Fitting a nanobody to a bacterial UPF0235 protein

The site on this target, the bacterial UPF0235 protein DRQ25_13985, mixes greasy side chains with arginines and exposed backbone, spread over strands, loops and a helix. A binder has to cover the nonpolar parts while offering partners to the polar groups it takes out of water. All structures and outcomes here are model predictions, so experiments might tell a different story.

Target sequence: MRGENGILHLRIKVIPRAGITEVRGRMADNTVKIALNAPPSDGKANAELIKFLAGEFATRSSSVSILSGNSSRKKLIAIASYSKIPGWFREQVP

Starting nanobody: QVQLVESGGGLVQVGGSLRLSCVVSGSVSFDNLIGWYRQAPGKRREMVADILGNGRTFYAGSVKGRFTISRDNAKKTSYLQMNNVKPEDTGVYYCRLLGINQYWGQGTQVTVSS

Predicted structure:
Amino acid sequence: MRGENGILHLRIKVIPRAGITEVRGRMADNTVKIALNAPPSDGKANAELIKFLAGEFATRSSSVSILSGNSSRKKLIAIASYSKIPGWFREQVP
Amino acid sequence: QVQLVESGGGLVQVGGSLRLSCVVSGSVSFDNLIGWYRQAPGKRREMVADILGNGRTFYAGSVKGRFTISRDNAKKTSYLQMNNVKPEDTGVYYCRLLGINQYWGQGTQVTVSS
């Protein structure tokens, strides 16, 4: 093992009830805004978020965890066992 | 206070080699992704290479096969080995630490001369 490395962390702000699930940019505090094609109920929005992130990072849904903010639009996410990094994750121009 | 310091830049001849280093210091865990970016005069900063905590690497097409990114987690340091450099590799090279928060270094100049 290479210590505790290999798990990606990011802060997310969810925008529910969108017509399409997509990344809407990054806030000044490094929080990633993600629109979700799902109702705002935590169960459905959380499931859509996990599904979206698992696809983007090419990992299993079980490897995407909401560490905090299960019932909040602002969430801390951990992503393990990823094999891809989406462009929006690394994209930030000054 | 978190600080990223690049070093190793300078003048290098076409076809030559140069090794850049980025040391991360301060009250921050050596987090998810370390990247190297570069900016030529009048152009946007562009990704050169990324290395994740699990050792997985990604390269821009223009440097693939010529540049190698690595990391030493114990020293909180990333290295960018630049081989077979070309004039288009000229620019300011920045390192970036991207996790929950984002941090950039001040940059180090690389100038490729013919």

Numbering runs sequentially along each chain and follows no antibody scheme. Every swap is in the nanobody, and each variant is built on and compared with the working design, the best up to that point.

1. Scoring of N54F with Q102D places predicted binding about level with the working design, so neither swap is kept. In CDR2, Asn54 rests against the target's Tyr82, whereas Phe54 lies on its Gly6. In CDR3, Asp102 touches the target's Asn30 much as Gln102 does. The binder's Tyr37 loses its hydrogen bond to the backbone of target Arg90, but its Arg96 also escapes the like charge of target Arg26, and these effects may cancel.

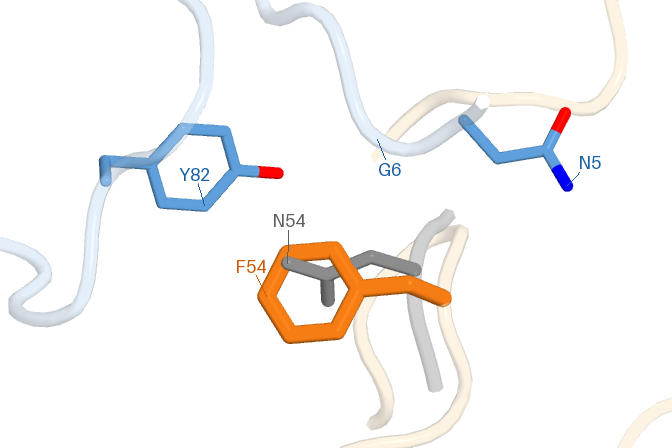
N54F near target Asn5, Gly6 and Tyr82, with the old side chain gray, the new one orange and target residues blue. In every panel, a dashed line is a polar contact in that particular model; the discussion ignores those that don't recur across predictions.

2. Under I100Q, the interface is predicted to become far weaker, and the swap is dropped. Ile100 in CDR3 lies against the target's His9 and Leu76, while its backbone hydrogen-bonds to target Asn30. With glutamine, no reliable binding arrangement emerges. A long polar side chain may be hard to bury here without a partner for its amide.

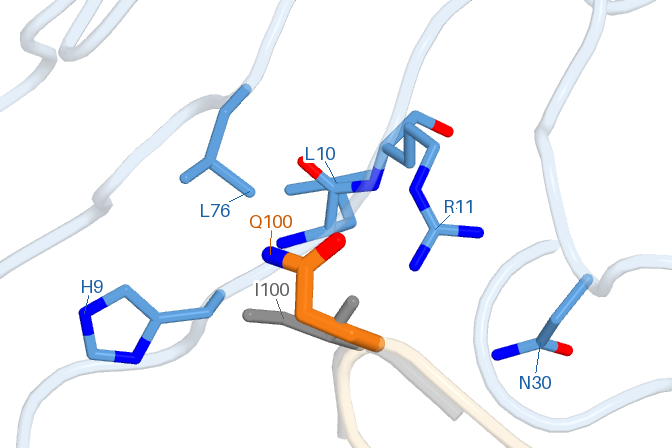
I100Q, overlaid on the earlier pose, beside target His9, Arg11, Asn30 and Leu76.

3. Assessed with N32S and N54H, the binder is predicted to underperform the working design, which stays. Asn32 in CDR1 touches the target's Leu8 and hydrogen-bonds to the backbone of its His9; the shorter serine holds no lasting contact. His54 moves from target Tyr82 to Gly6. Phe54 makes that same move without evident cost, so suspicion falls on Ser32, though neither swap is tested alone.

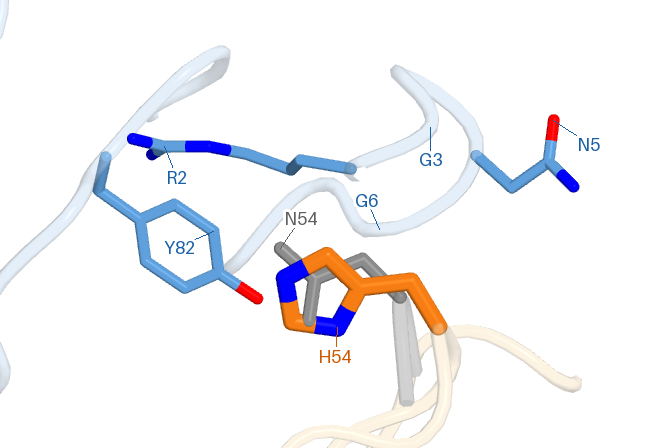
N54H beside target Asn5, Gly6 and Tyr82.

4. The binder with L33V and R96W is expected to bind far less well than the working design and is discarded. Leu33 in CDR1 meets Phe89 of the target's helix, and Arg96 in CDR3 hydrogen-bonds to the backbone of the neighbouring Arg90. The variant cannot be placed with confidence. Valine's shorter reach or tryptophan's bulk could be responsible, and removing the charge near target Arg26 does not rescue it.

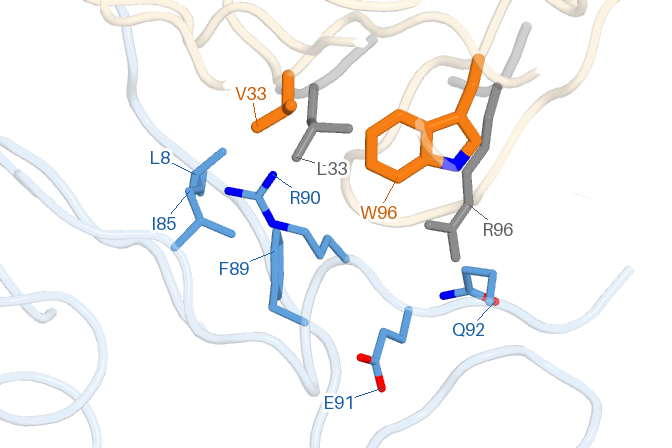
R96W and L33V with target Leu8, Ile85, Phe89 and Arg90.

5. Scoring of L52P puts predicted binding far above the working design, and the variant takes its place. Pro52 in CDR2 contacts the same target residues as leucine, Tyr82 and Ile85. The gains appear elsewhere: the binder's Asn54 now hydrogen-bonds to the Tyr82 backbone, and its Ile100 reaches target Arg11. Proline's ring restricts the backbone while staying nonpolar, so it plausibly holds CDR2 in a shape that fits this target loop.

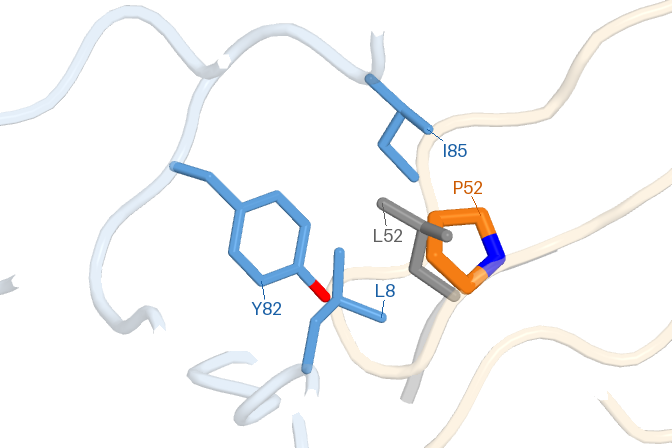
L52P against target Leu8, Tyr82 and Ile85.

6. Under G53M and I100A, the modelled interface becomes stronger, and both swaps join the working design. Gly53 only grazes the target's Gly6 and Tyr82, while methionine gives CDR2 a side chain to lay over Gly6. Ala100 gives up isoleucine's side-chain contacts with target His9, Arg11 and Leu76, but its backbone stays bonded to His9 and Asn30 and gains a bond to Arg11. The credit cannot be divided, but position 100 evidently does not need a large hydrophobe.

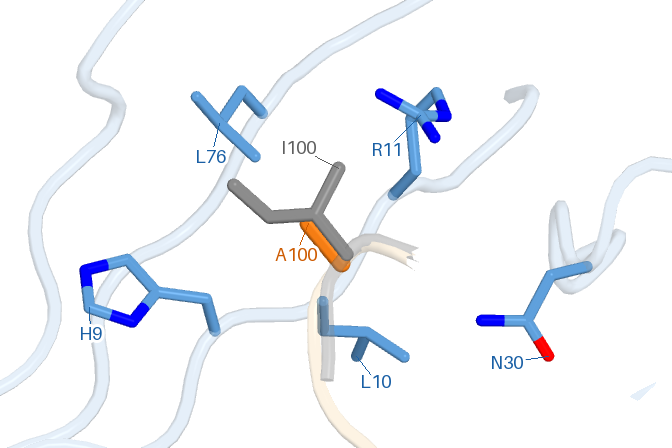
I100A beside target His9, Arg11, Asn30 and Leu76.

7. Assessed with G99R, the binder falls far behind the working design in predicted binding, so glycine stays. The backbone of Gly99 in CDR3 hydrogen-bonds to the target's Asn30. Arg99 merely brushes that residue and target His9, and the binder's Ala100 loses its backbone pairing with His9. The loop probably needs glycine's small size or conformational freedom to lie close to the target strand.

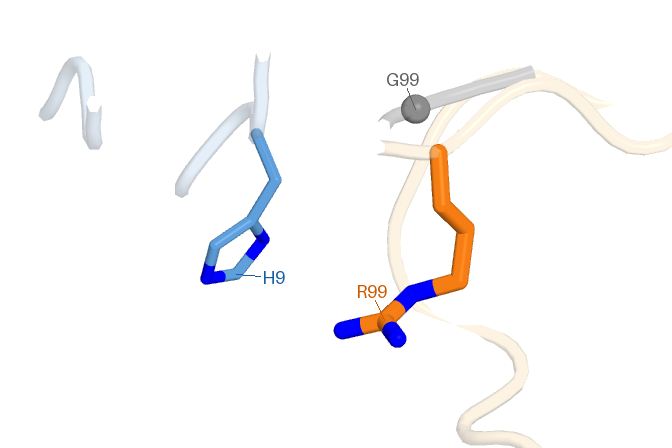
G99R next to target His9.

8. The binder with L33T is predicted to fall far short of the working design and is set aside. Leucine's contact with the target's Phe89 gives way to a model with no dependable placement. Threonine is shorter, branched near the backbone and partly polar, all plausibly poor features for reaching an aromatic ring. This lone swap also suggests that the similarly shaped valine could have sufficed to spoil variant 4.

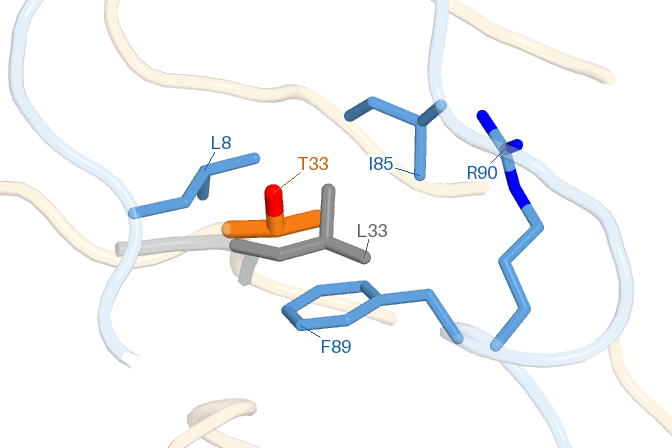
L33T, overlaid on the earlier pose, among target Leu8, Ile85, Phe89 and Arg90.

9. Scoring of R56Y with G99R places predicted binding far below the working design, and both are dropped. In CDR2, Arg56 leans on the target's Ser83, whereas Tyr56 just skims its Arg90. Arg99 now hydrogen-bonds to target His9, and the binder's Asn32 and Met47 pick up contacts with target Leu8 and Arg90, respectively. Yet the backbone pairing of Ala100 with target His9 is lost again. G99R does comparable harm alone, so little can be concluded about the tyrosine.

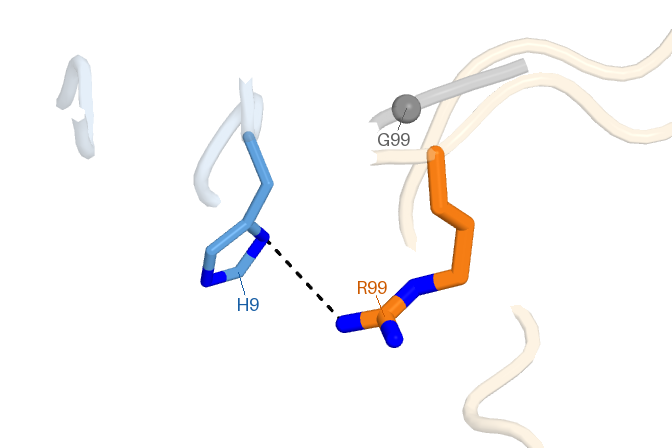
G99R with target His9.

10. Under P52R and N54G, the interface is expected to become far weaker, and the working design stands. Pro52 sits against the target's Tyr82 and Ile85, while Asn54 touches and hydrogen-bonds to its Asn5 and Tyr82. The variant has no trustworthy bound arrangement. Putting a charge on a nonpolar patch and loosening the loop could both contribute.

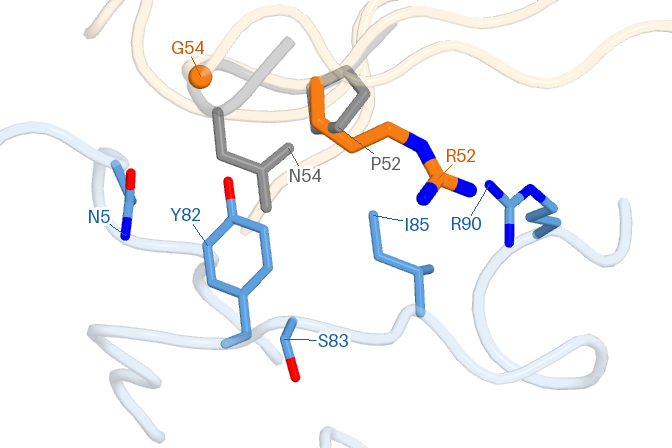
P52R and N54G, overlaid on the earlier pose, near target Asn5, Tyr82 and Ile85.

11. Assessed with N32Q and R56N, the binder is predicted to outperform the working design and replaces it. By now Asn32 makes only glancing contact with the target's Ile7, Leu8 and His9. Glutamine, one methylene longer, hydrogen-bonds to the backbone of Ile7 and His9, bonds to the His9 side chain and lies against Leu8. Asn56 largely lets go of target Ser83, and the binder's Leu33 gains contact with target Ile85. Glutamine's reach is the likelier explanation, although the swaps are not separated.

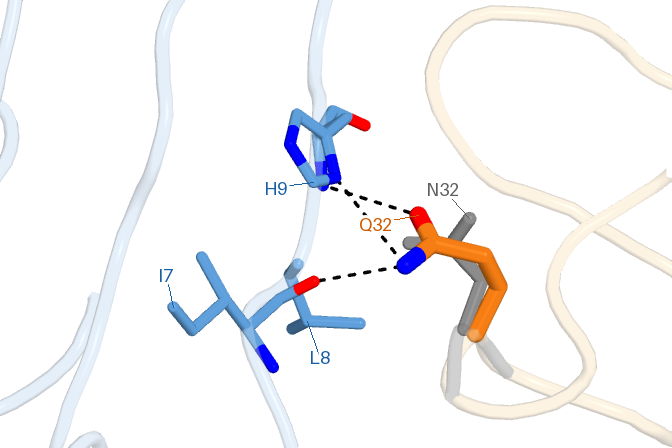
N32Q along target Ile7, Leu8 and His9.

12. The binder with D50E is expected to bind far more weakly than the working design, so aspartate stays. Either acid at this CDR2 position forms a salt bridge with the target's Arg90, but with glutamate the nanobody shifts. Its Leu33 gains target Leu8 and its Phe58 gains target Tyr82 and Ser83. Meanwhile, its Asp31 leaves target Gly6, and both Asp31 and Gln32 lose their bonds to the target's Ile7 backbone. The longer acid seems to keep the salt bridge at the expense of CDR1's fit.

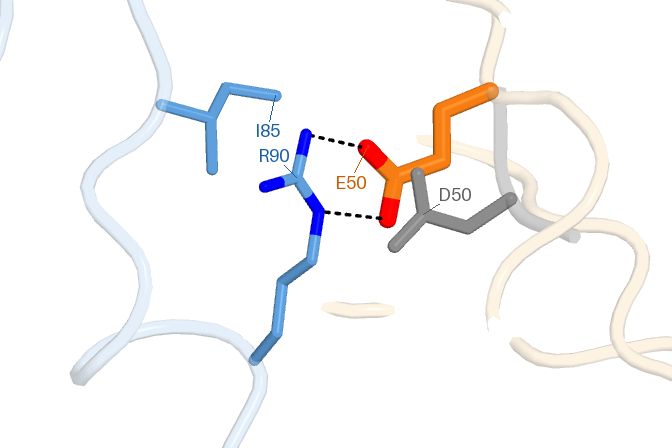
D50E beside target Ile85 and Arg90.

13. Scoring of D31P with N54D leaves predicted binding far below the working design, and neither is kept. Pro31 in CDR1 still touches the target's Gly6 but lacks aspartate's hydrogen bond to the Ile7 backbone. The adjacent Gln32 loses target Leu8 and its bonds to the target backbone. Asp54 loses target Tyr82 and hardly reaches Asn5, perhaps because a carboxylate cannot donate a hydrogen bond as asparagine does. Both loops suffer, and a new contact between binder Arg96 and target Gln92 does not compensate.

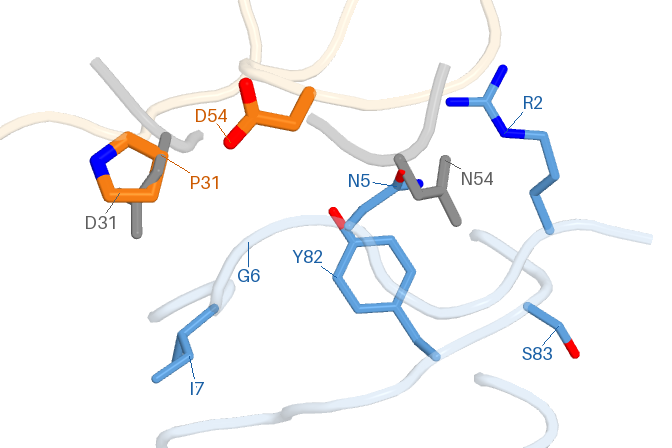
D31P and N54D near target Asn5, Gly6, Ile7 and Tyr82.

14. Under L33E and M53Y, the modelled interface becomes far weaker, and the variant is discarded. Leu33 bridges the target's Ile85 and Phe89, and Met53 covers its Asn5 and Gly6; after the swaps, no convincing complex forms in the model. Burying glutamate against nonpolar side chains should be costly, and the earlier results at position 33 point the same way. The tyrosine's share is unknown.

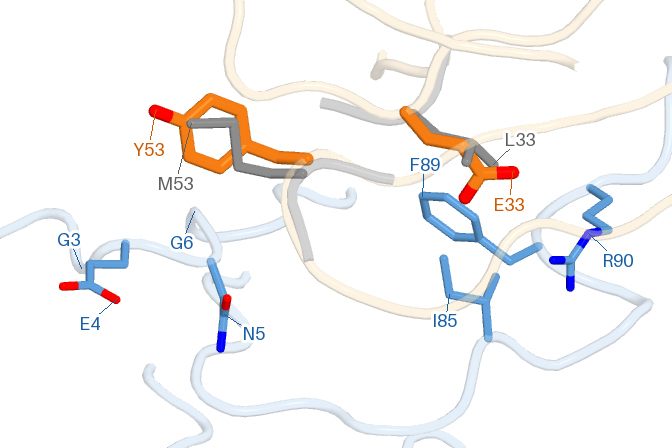
L33E and M53Y, overlaid on the earlier pose, with target Asn5, Gly6, Ile85 and Phe89.

15. Assessed with L33F and D50E, the binder trails the working design by a wide predicted margin and is dropped. The swaps alter the contact with target Ile85 and Phe89 and the salt bridge to target Arg90, and the nanobody's position becomes uncertain. Phenylalanine may be too bulky for leucine's place, but D50E is very damaging alone, so this variant cannot establish that.

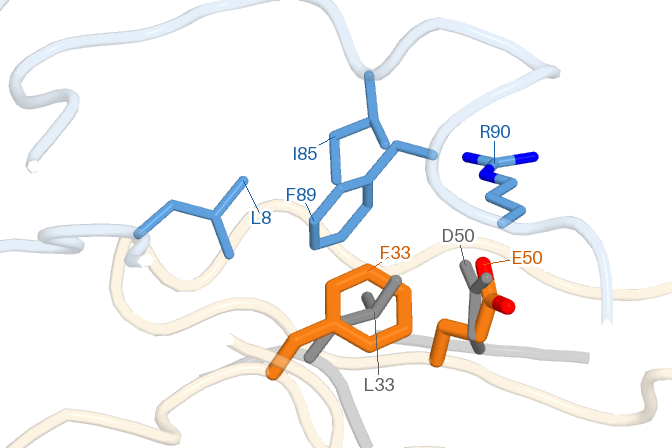
L33F and D50E among target Leu8, Ile85, Phe89 and Arg90.

16. The binder with N56T and N101D roughly matches the working design in predicted binding, and the swaps are not adopted. Thr56 loses asparagine's faint contact with the target's Ser83. In CDR3, Asn101 only skirts target Arg11 and Asn30, while Asp101 forms a salt bridge with Arg11. The bridge brings no clear net gain, possibly because pairing the charges only repays the cost of taking them from water.

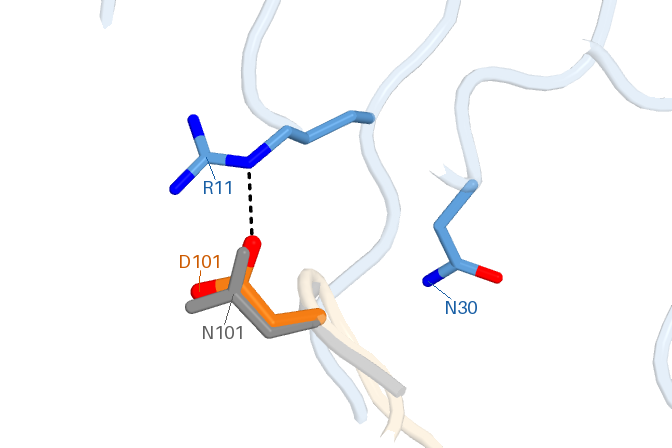
N101D beside target Arg11 and Asn30.

17. Scoring of M53Q with F58I puts predicted binding far below the working design, which is retained. Gln53 keeps methionine's contacts with the target's Asn5 and Gly6 and adds a hydrogen bond to the Gly6 backbone. Ile58 in CDR2 touches target Arg90, as Phe58 does. The contacts do not explain the drop, though an aromatic ring may suit arginine's flat, charged end better than isoleucine can.

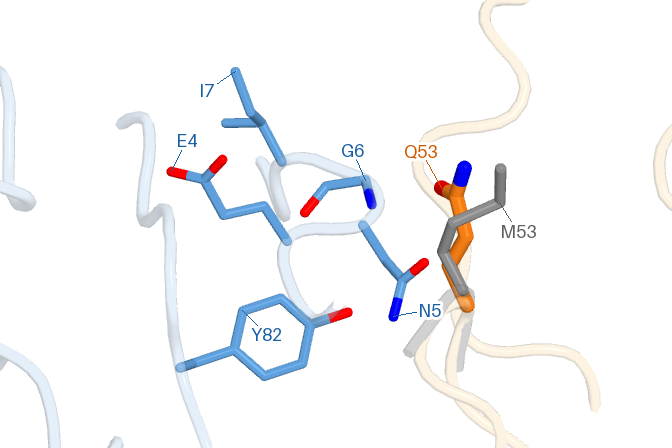
M53Q near target Asn5, Gly6 and Tyr82.

18. Under S29Q and Q102A, the interface is predicted to be neither clearly stronger nor weaker, so the working design stays. Position 29 in CDR1 has no lasting target contact with either residue, and Ala102 still touches the target's Asn30. Elsewhere, the binder's Asp31 loses target Gly6 and Ile7, its Asn54 gains a backbone bond with target Asn5, and its Arg96 moves clear of target Arg26. These changes may offset one another.

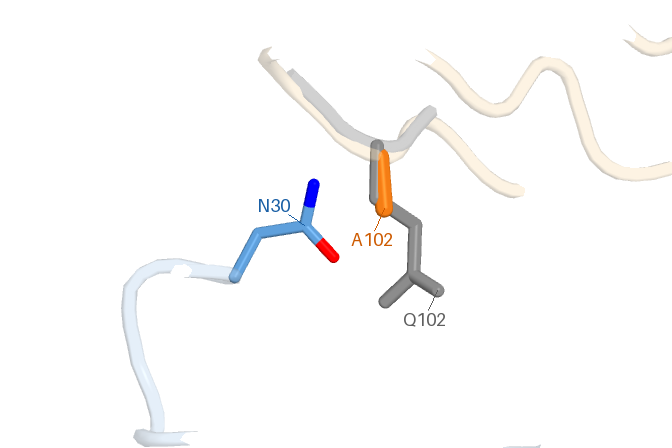
Q102A next to target Asn30.

The best design overall is variant 11, carrying N32Q, L52P, G53M, R56N and I100A. It is predicted to bind far better than the starting nanobody, with a confidently modelled interface.

Final nanobody: QVQLVESGGGLVQVGGSLRLSCVVSGSVSFDQLIGWYRQAPGKRREMVADIPMNGNTFYAGSVKGRFTISRDNAKKTSYLQMNNVKPEDTGVYYCRLLGANQYWGQGTQVTVSS

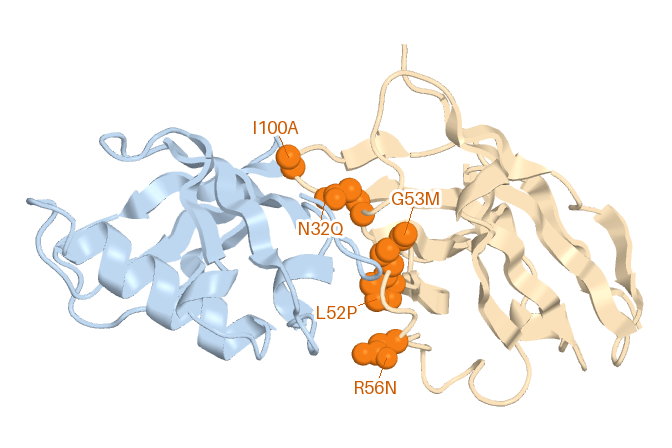
The final complex, with the target pale blue, the binder pale orange and side chains that differ from the start as orange spheres.

The predictions favor a binder that satisfies the target's backbone from Ile7 to His9 and covers the nonpolar patch of Tyr82, Ile85 and Phe89. In CDR1, that means glutamine at 32, long enough to reach the backbone, and leucine at 33. In CDR2, they favor proline at 52, supported by flexible methionine at 53 and an amide at 54. The target's Arg90 is best met by the short acid Asp50, with Phe58 alongside and the binder's Tyr37 and Arg96 bonding to its backbone. CDR3 does best with small residues, Gly99 and Ala100, whose backbone engages target His9 and Asn30. Binder positions 29, 56, 101 and 102 look more forgiving.

The models argue against short or polar replacements for Leu33, a longer acid at 50, arginine at 99 and a long polar side chain at 100. An added hydrogen bond or salt bridge does not reliably improve predicted binding here; what seems to matter is side chains sized to let all the loops sit against the target together.